User: What is the starting design, and how does it sit on its target, a DUF4031 domain-containing protein?

Target sequence: MENLTYITDKKRHLICEPYSLENLHRMAVELNINACWFHGGKYPHYDIPKRRIADIEERCKIVRPRELLQIIKDNQ

Starting design: NEVENARVFLRFVQSLPIAKSIRTASGIRSMFGMLIREERRVRRRLARSRRNRARLRREIAQLAELRREFRRYLRFLARAAASGAGEEEAAQ

Predicted starting complex, target first:
């Protein structure tokens, strides 16, 4: 059992803490976000579907885009 | 790397109760589609590349194996959903 903190910037990027690929996918299942919104590559994350912005952001800690990127970098 | 992303995703969804995996089938299909596209992309790169050929061949083999695993799991989920057995049999 894990407690995830959901984290977003105001640019629809979505990650979590503790940060890992497994936890990103667990977050998506918990938030009912389809895996098609997953973006891999150098900085893996989910995008928030546009129609879900209001309800998902309510459940997130809001950070600046630079801070979101730093969280990913620190856990790679 | 898309291979690692997909492996972690498949392992995670296979660890869920089967009813939950059935409900996530559209996401699993989305990842499966991405694997097919990625395999095609690497094959095109291999066809045009004089360097890294051995690495590209290994990547293609990994993607093909993973594509087969995804297809097999999707077939399993489809059968379980059609029979209703996945939810009720687990409960019994």
């Amino acid at each position: 059992m894990e407690n995830l903190t959901y984290i977003t910037d105001k640019k629809r990027h979505l990650i979590c803490e503790p940060y890992s690929l497994e936890n990103l996918h667990r977050m998506a299942v918990e938030l009912n976000i389809n895996a098609c919104w997953f973006h891999g590559g150098k900085y893996p994350h989910y995008d928030i579907p546009k129609r879900r912005i209001a309800d998902i952001e309510e459940r997130c800690k809001i950070v600046r885009p630079r801070e979101l990127l730093q969280i990913i970098k620190d856990n790679q | 790397n898309e291979v690692e992303n997909a492996r972690v995703f498949l392992r995670f969804v296979q660890s869920l109760p089967i009813a939950k995996s059935i409900r996530t089938a559209s996401g699993i299909r989305s990842m499966f589609g991405m694997l097919i596209r990625e395999e095609r992309r690497v094959r095109r790169r291999l066809a045009r590349s004089r360097r890294n050929r051995a690495r590209l061949r290994r990547e293609i083999a990994q993607l093909a194996e993973l594509r087969r695993e995804f297809r097999r799991y999707l077939r399993f989920l489809a059968r379980a959903a059609a029979s209703g057995a996945g939810e009720e049999e687990a409960a019994q």

Advisor: It is a helical minibinder of 92 residues. All structures and binding outcomes here come from computational prediction, not laboratory measurement.

On the binder's first helix, N5 rests against target F38, V8 against L21 and E22, F9 against H25 and A35, and F12 against H25, R26 and V29. On its second helix, S26 hydrogen-bonds to target N34, and S30 packs against target C36. This design is the current lead until another outranks it.

User: The first step is F9H, replacing the binder ring that lies against target H25 and A35. How does it fare?

Advisor: It ranks worse, and the model cannot place the binder reliably. Histidine is smaller and more polar than phenylalanine, so it probably covers this patch less well. F9 stays.

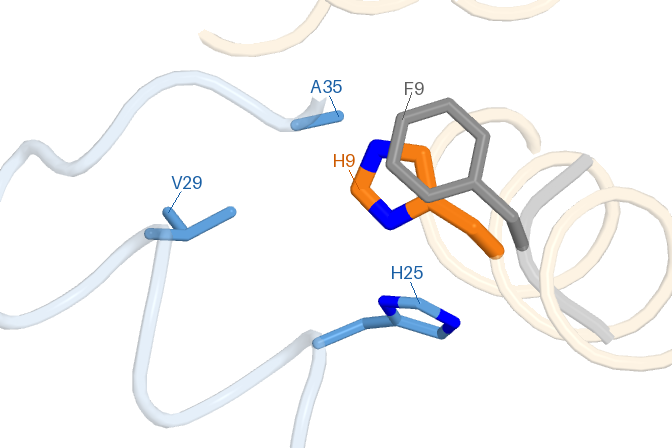
F9H overlaid on the earlier pose near target H25, V29 and A35, with the old side chain gray, the new one orange and target residues blue. Only one of the repeated predictions is pictured each time, with dashes for its possible hydrogen bonds; a bond that most other predictions lack is treated as absent in the text.

User: Binder F12 spans target H25, R26 and V29. What does F12D do?

Advisor: The variant underperforms in silico, with no dependable binding pose, and is dropped. Aspartate could in principle pair with target R26, but a short, charged side chain likely cannot replace a broad nonpolar face.

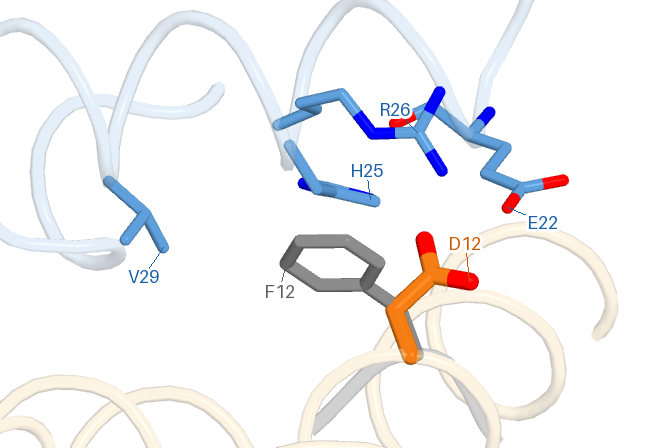
F12D overlaid on the earlier pose, with target E22, H25, R26 and V29.

User: What about S21A, at a second-helix serine with no consistent target contact?

Advisor: It ranks better and becomes the current lead. The alanine makes no consistent contact either, so the interface does not explain the gain. Alanine favors helices more than serine does, which may steady this part of the binder.

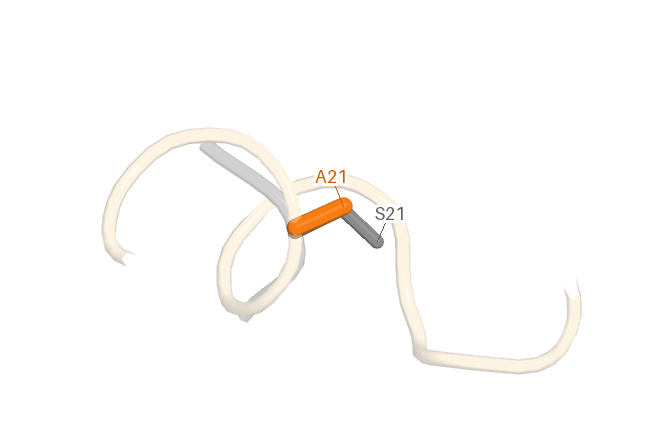
S21A, with no target residue near enough to draw.

User: And F9W, at the ring touching target H25 and A35?

Advisor: This ranks far lower than the current lead, and the binder's placement becomes uncertain. Tryptophan's double ring may be too bulky here. With histidine also unfavorable, being aromatic is evidently not enough.

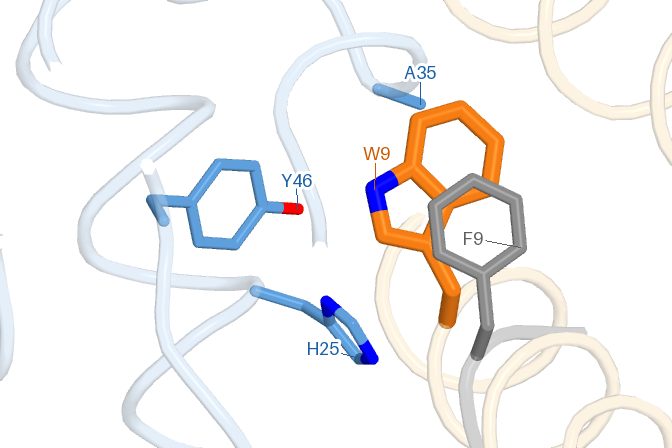
F9W beside target H25, A35 and Y46.

User: Binder E2 only grazes target G40 and G41. How does E2D compare?

Advisor: The two rank about level, so E2 is kept. The shorter aspartate has no lasting contact, while binder L16 picks up one with target V29. The mutation preserves the charge at the fringe of the site, which may be why it matters little.

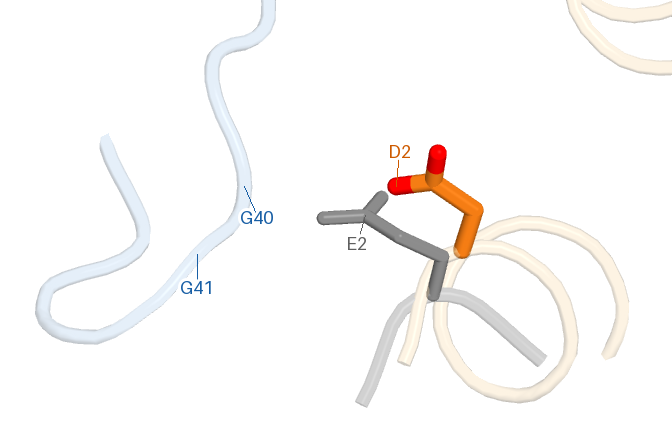
E2D near target G40 and G41.

User: What happens with F12R, where the binder's ring covers target H25, R26 and V29?

Advisor: It underperforms by a wide margin in silico and yields no trustworthy pose. Arginine brings positive charge near target R26 and gives up the benzene ring. Since either charge is unfavorable, losing the nonpolar ring is the likelier shared cause.

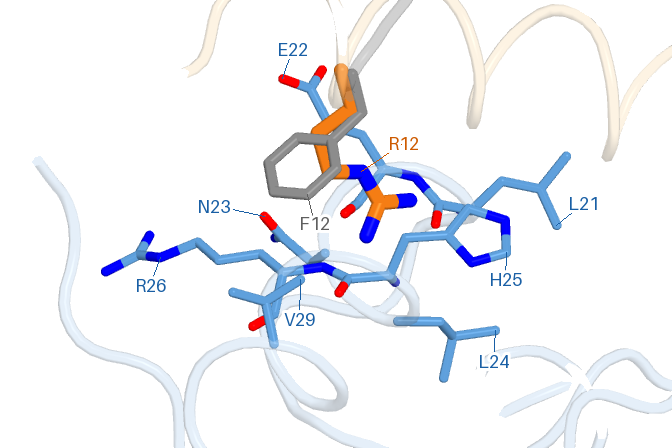
F12R overlaid on the earlier pose, with target residues including E22, H25, R26 and V29.

User: How about F9Y, again at the binder position against target H25 and A35?

Advisor: It ranks far better, and the current lead now carries S21A and F9Y. Tyrosine packs against the same target residues, so it seems to preserve the fit that histidine and tryptophan disturb. Its hydroxyl may suit the polar surroundings, but no hydrogen bond from it appears, and the contacts do not explain so large a gain.

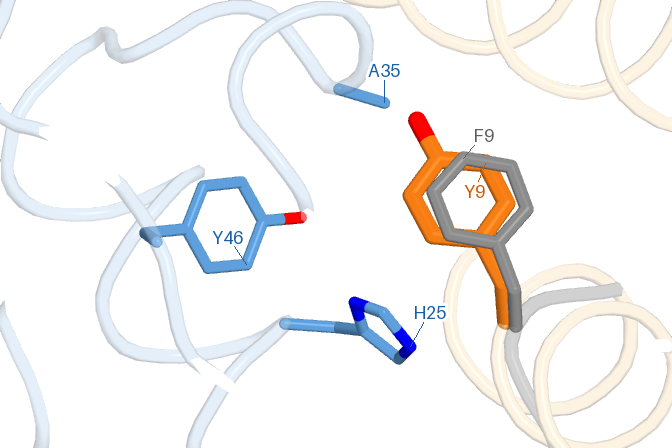
F9Y beside target H25, A35 and Y46.

User: In the current lead, binder S30 hydrogen-bonds to target N34 and packs against C36. What comes of S30D?

Advisor: The ranking falls far lower, so serine stays. Aspartate still touches target C36 but loses the hydrogen bond, and binder F12 loses a contact it has by now with target E22. Serine's small hydroxyl can donate a hydrogen bond, which a charged carboxylate cannot, and the charge may be costly to bury.

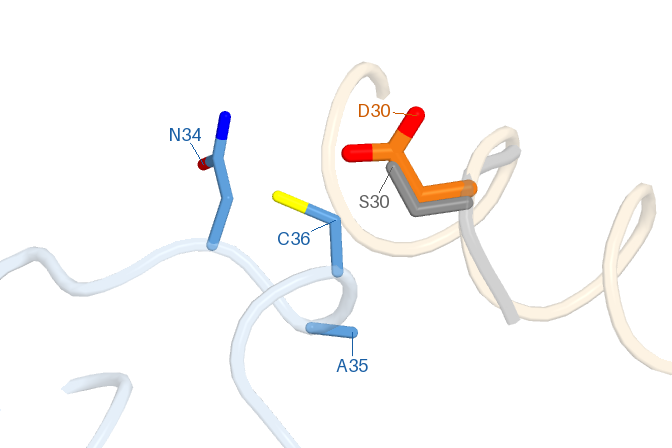
S30D with target N34, A35 and C36.

User: Binder M31, on the second helix, brushes target H25, A35 and F38. How does M31L do?

Advisor: It ranks far worse and is set aside. Leucine has no steady hold on the target, and binder S30 comes away from target C36, although binder V8 gains target H25. Methionine's long, flexible chain may fill a space that branched leucine cannot.

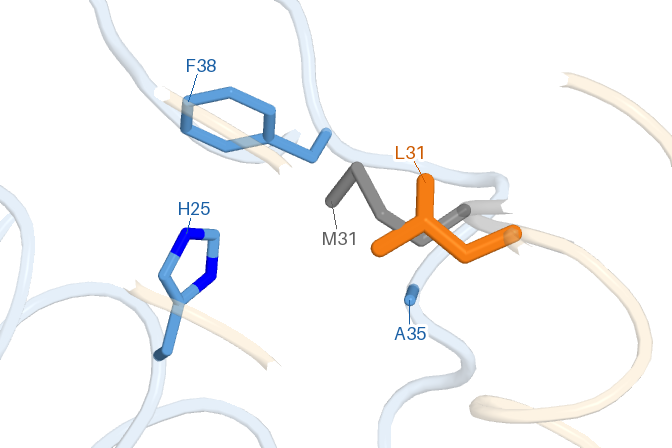
M31L with target H25, A35 and F38.

User: Binder K20 lies against target V29 in the current lead. What is the result of K20Y?

Advisor: The current lead far outperforms it in silico. Tyrosine does not maintain contact with the target. Lysine's flexible carbon chain can probably lie along the valine with its charge in water, an arrangement a rigid ring may not manage.

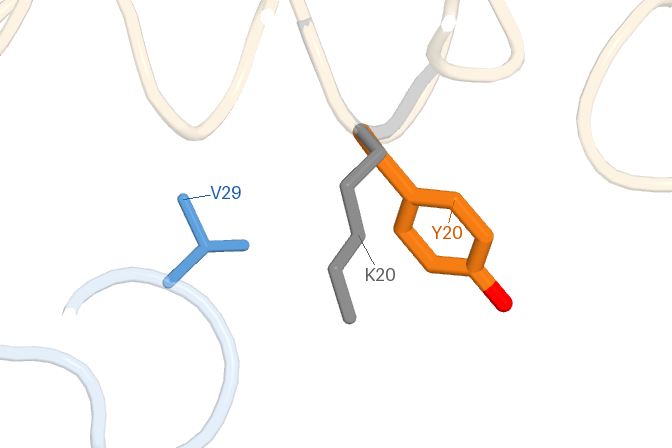
K20Y near target V29.

User: A85L changes a residue in the binder's fourth helix that has no regular target contact. Where does it rank?

Advisor: It ranks higher and joins S21A and F9Y in the current lead. The leucine also stays clear of the target, but binder M34 now packs against target C36. Altered packing within the binder might position the second helix better, though that link is an inference.

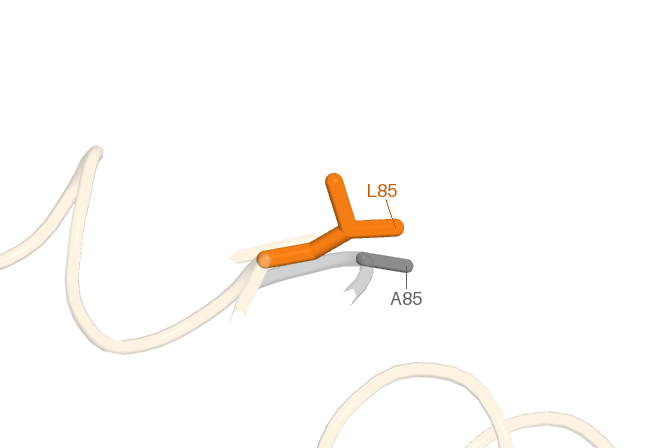
A85L, with no target residue within drawing distance.

User: And E4H, where the binder's glutamate just skims target L21?

Advisor: The ranking is essentially unchanged, and E4 remains. Histidine skims the same leucine. This position probably faces mostly solvent, leaving room for different polar side chains.

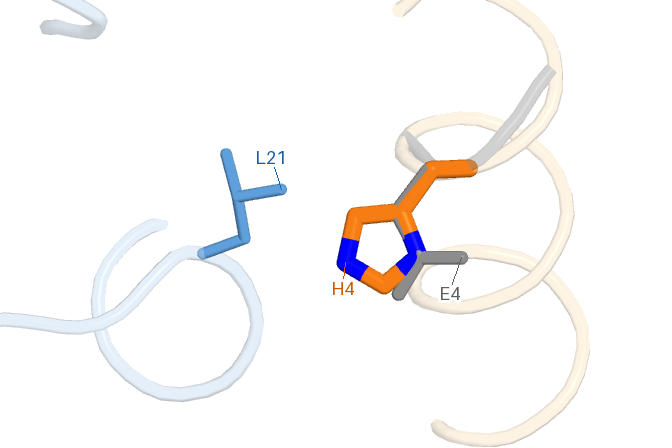
E4H beside target L21.

User: What does M31A do to the binder methionine that lightly touches target H25, A35 and F38?

Advisor: It ranks far worse. Alanine only just reaches target A35. Binder M34 loses target C36, and binder N5 loses a hydrogen bond that it makes to target H25 in the current lead. Together with the leucine result, this suggests that methionine's reach supports the surrounding interface despite its light contacts.

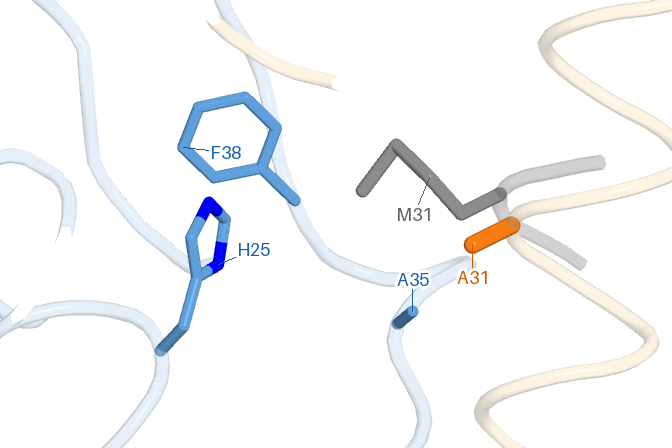
M31A with target H25, A35 and F38.

User: Binder S26 hydrogen-bonds to target N34. How does S26N fare?

Advisor: It underperforms the current lead in silico. Asparagine merely grazes target N34, without the hydrogen bond, and binder M34 separates from target C36. An amide can form such bonds, but its extra length probably gives the wrong geometry here.

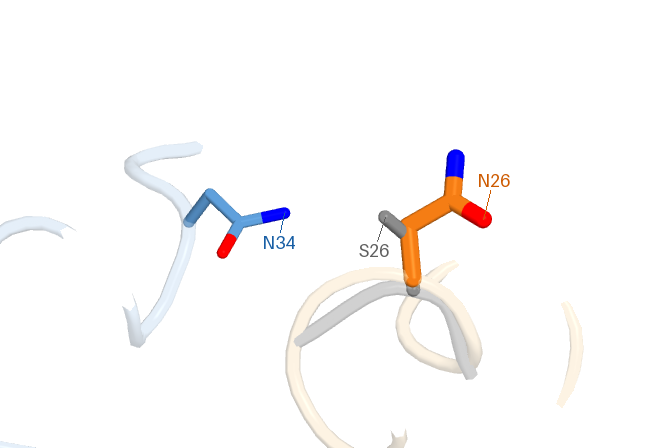
S26N beside target N34.

User: What about N5M, given that binder N5 hydrogen-bonds to target H25 and rests on F38?

Advisor: The variant ranks much lower, so N5 stays. Methionine spreads across target L21, F38, G40 and G41, but the bond to H25 is gone, as is the contact between binder M34 and target C36. Broader packing apparently does not compensate for a well-placed polar interaction.

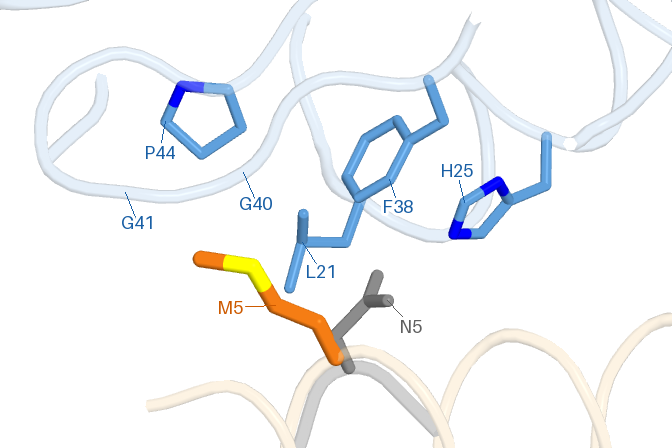
N5M among target L21, H25, F38, G40, G41 and P44.

User: Binder F12 now contacts target E22, H25, R26 and V29. What does F12N give?

Advisor: A far worse ranking, with no reliable placement of the binder. Asparagine is neutral, so charge alone cannot account for the results at this position. Like aspartate and arginine, it lacks the nonpolar ring that seems to seat the binder on the target's helix.

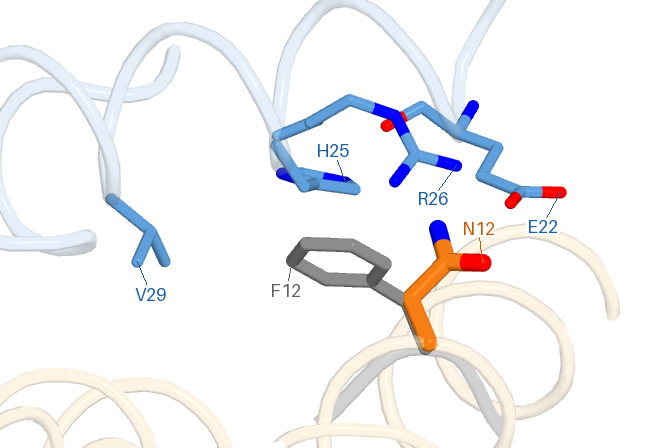
F12N overlaid on the earlier pose, with target E22, H25, R26 and V29.

User: How does S26F compare, replacing the binder serine that hydrogen-bonds to target N34?

Advisor: It ranks far below the current lead. The ring packs against target N34 but cannot supply the hydrogen bond. Binder N5 also loses its bond to target H25, and binder M34 its contact with target C36. Both replacements are larger than serine, suggesting that a small hydroxyl fits this spot best.

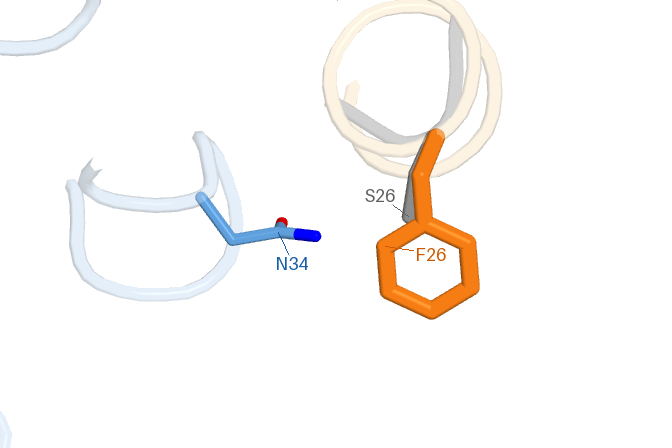
S26F beside target N34.

User: Y9F removes the hydroxyl from the binder tyrosine against target H25 and A35. What follows?

Advisor: It underperforms heavily in silico, so Y9 is retained. Phenylalanine touches the same residues, yet binder N5's bond to target H25 and binder M34's contact with target C36 both disappear. The reversal confirms the predicted benefit of the hydroxyl, which may act by subtly adjusting how the binder sits.

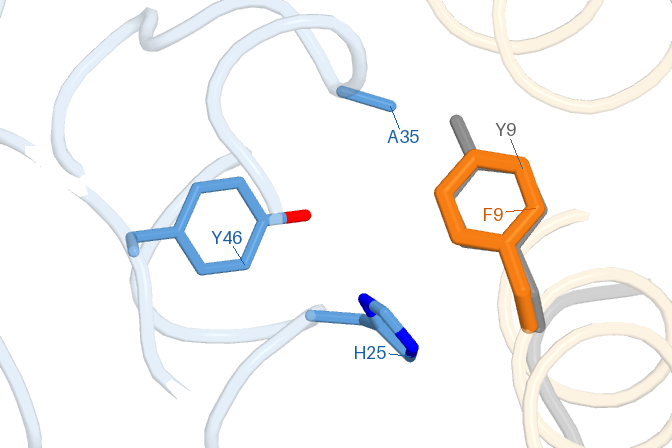
Y9F beside target H25, A35 and Y46.

User: And F12W, at the binder ring lying across target E22, H25, R26 and V29?

Advisor: This ranks far worse. Tryptophan keeps target E22, H25 and R26 but misses V29, while binder N5's bond to target H25 and binder M34's contact with target C36 are lost. Unlike the polar replacements, it retains a pose, so an aromatic face seems to help, but the larger ring probably shifts the fit.

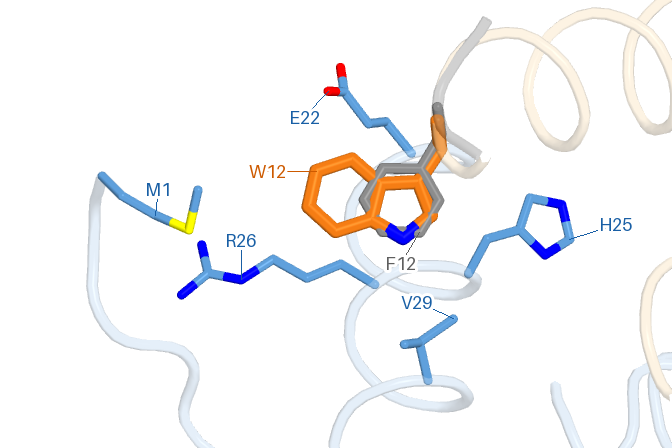
F12W with target M1, E22, H25, R26 and V29.

User: Which design is best overall?

Advisor: The one carrying S21A, F9Y and A85L. It ranks far better than the start and has a confidently predicted interface. F9Y gives the largest gain and is the only retained mutation that directly contacts the target.

Final design: NEVENARVYLRFVQSLPIAKAIRTASGIRSMFGMLIREERRVRRRLARSRRNRARLRREIAQLAELRREFRRYLRFLARAAASGLGEEEAAQ

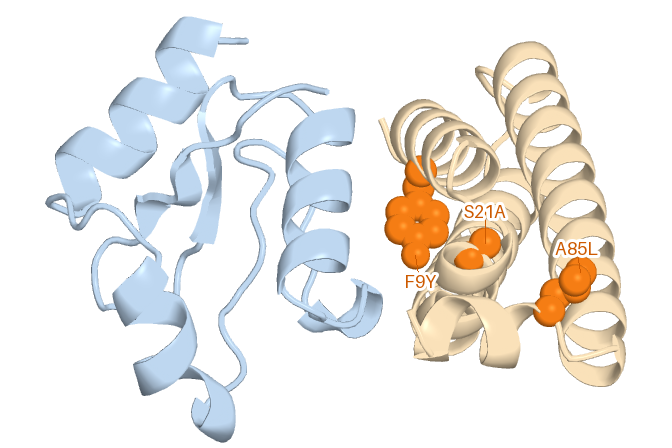
The final complex, with the target pale blue, the binder pale orange and side chains that differ from the start as orange spheres.

User: What does this target want from a binder?

Advisor: The predictions favor closely fitted aromatic rings around target H25: tyrosine at binder position 9, also touching target A35, and phenylalanine at position 12, reaching target E22, R26 and V29. Beside them, binder V8 covers target L21 and E22, and binder N5 supplies an amide that bonds to target H25 while resting on F38.

On the second helix, they favor small hydroxyls at binder S26 and S30 for bonding to target N34. Long, flexible side chains suit the rest: binder K20 against target V29, M34 against target C36, and M31 in support. Away from the interface, alanine at binder position 21 and leucine at 85 help, presumably through the fold, while positions 2 and 4 tolerate the polar swaps tried.

The predictions argue against histidine or tryptophan at binder position 9, polar residues or tryptophan at 12, tyrosine at 20 and shorter side chains at 31. They also disfavor giving up the hydrogen bonds at 5, 26 and 30, even in exchange for more packing.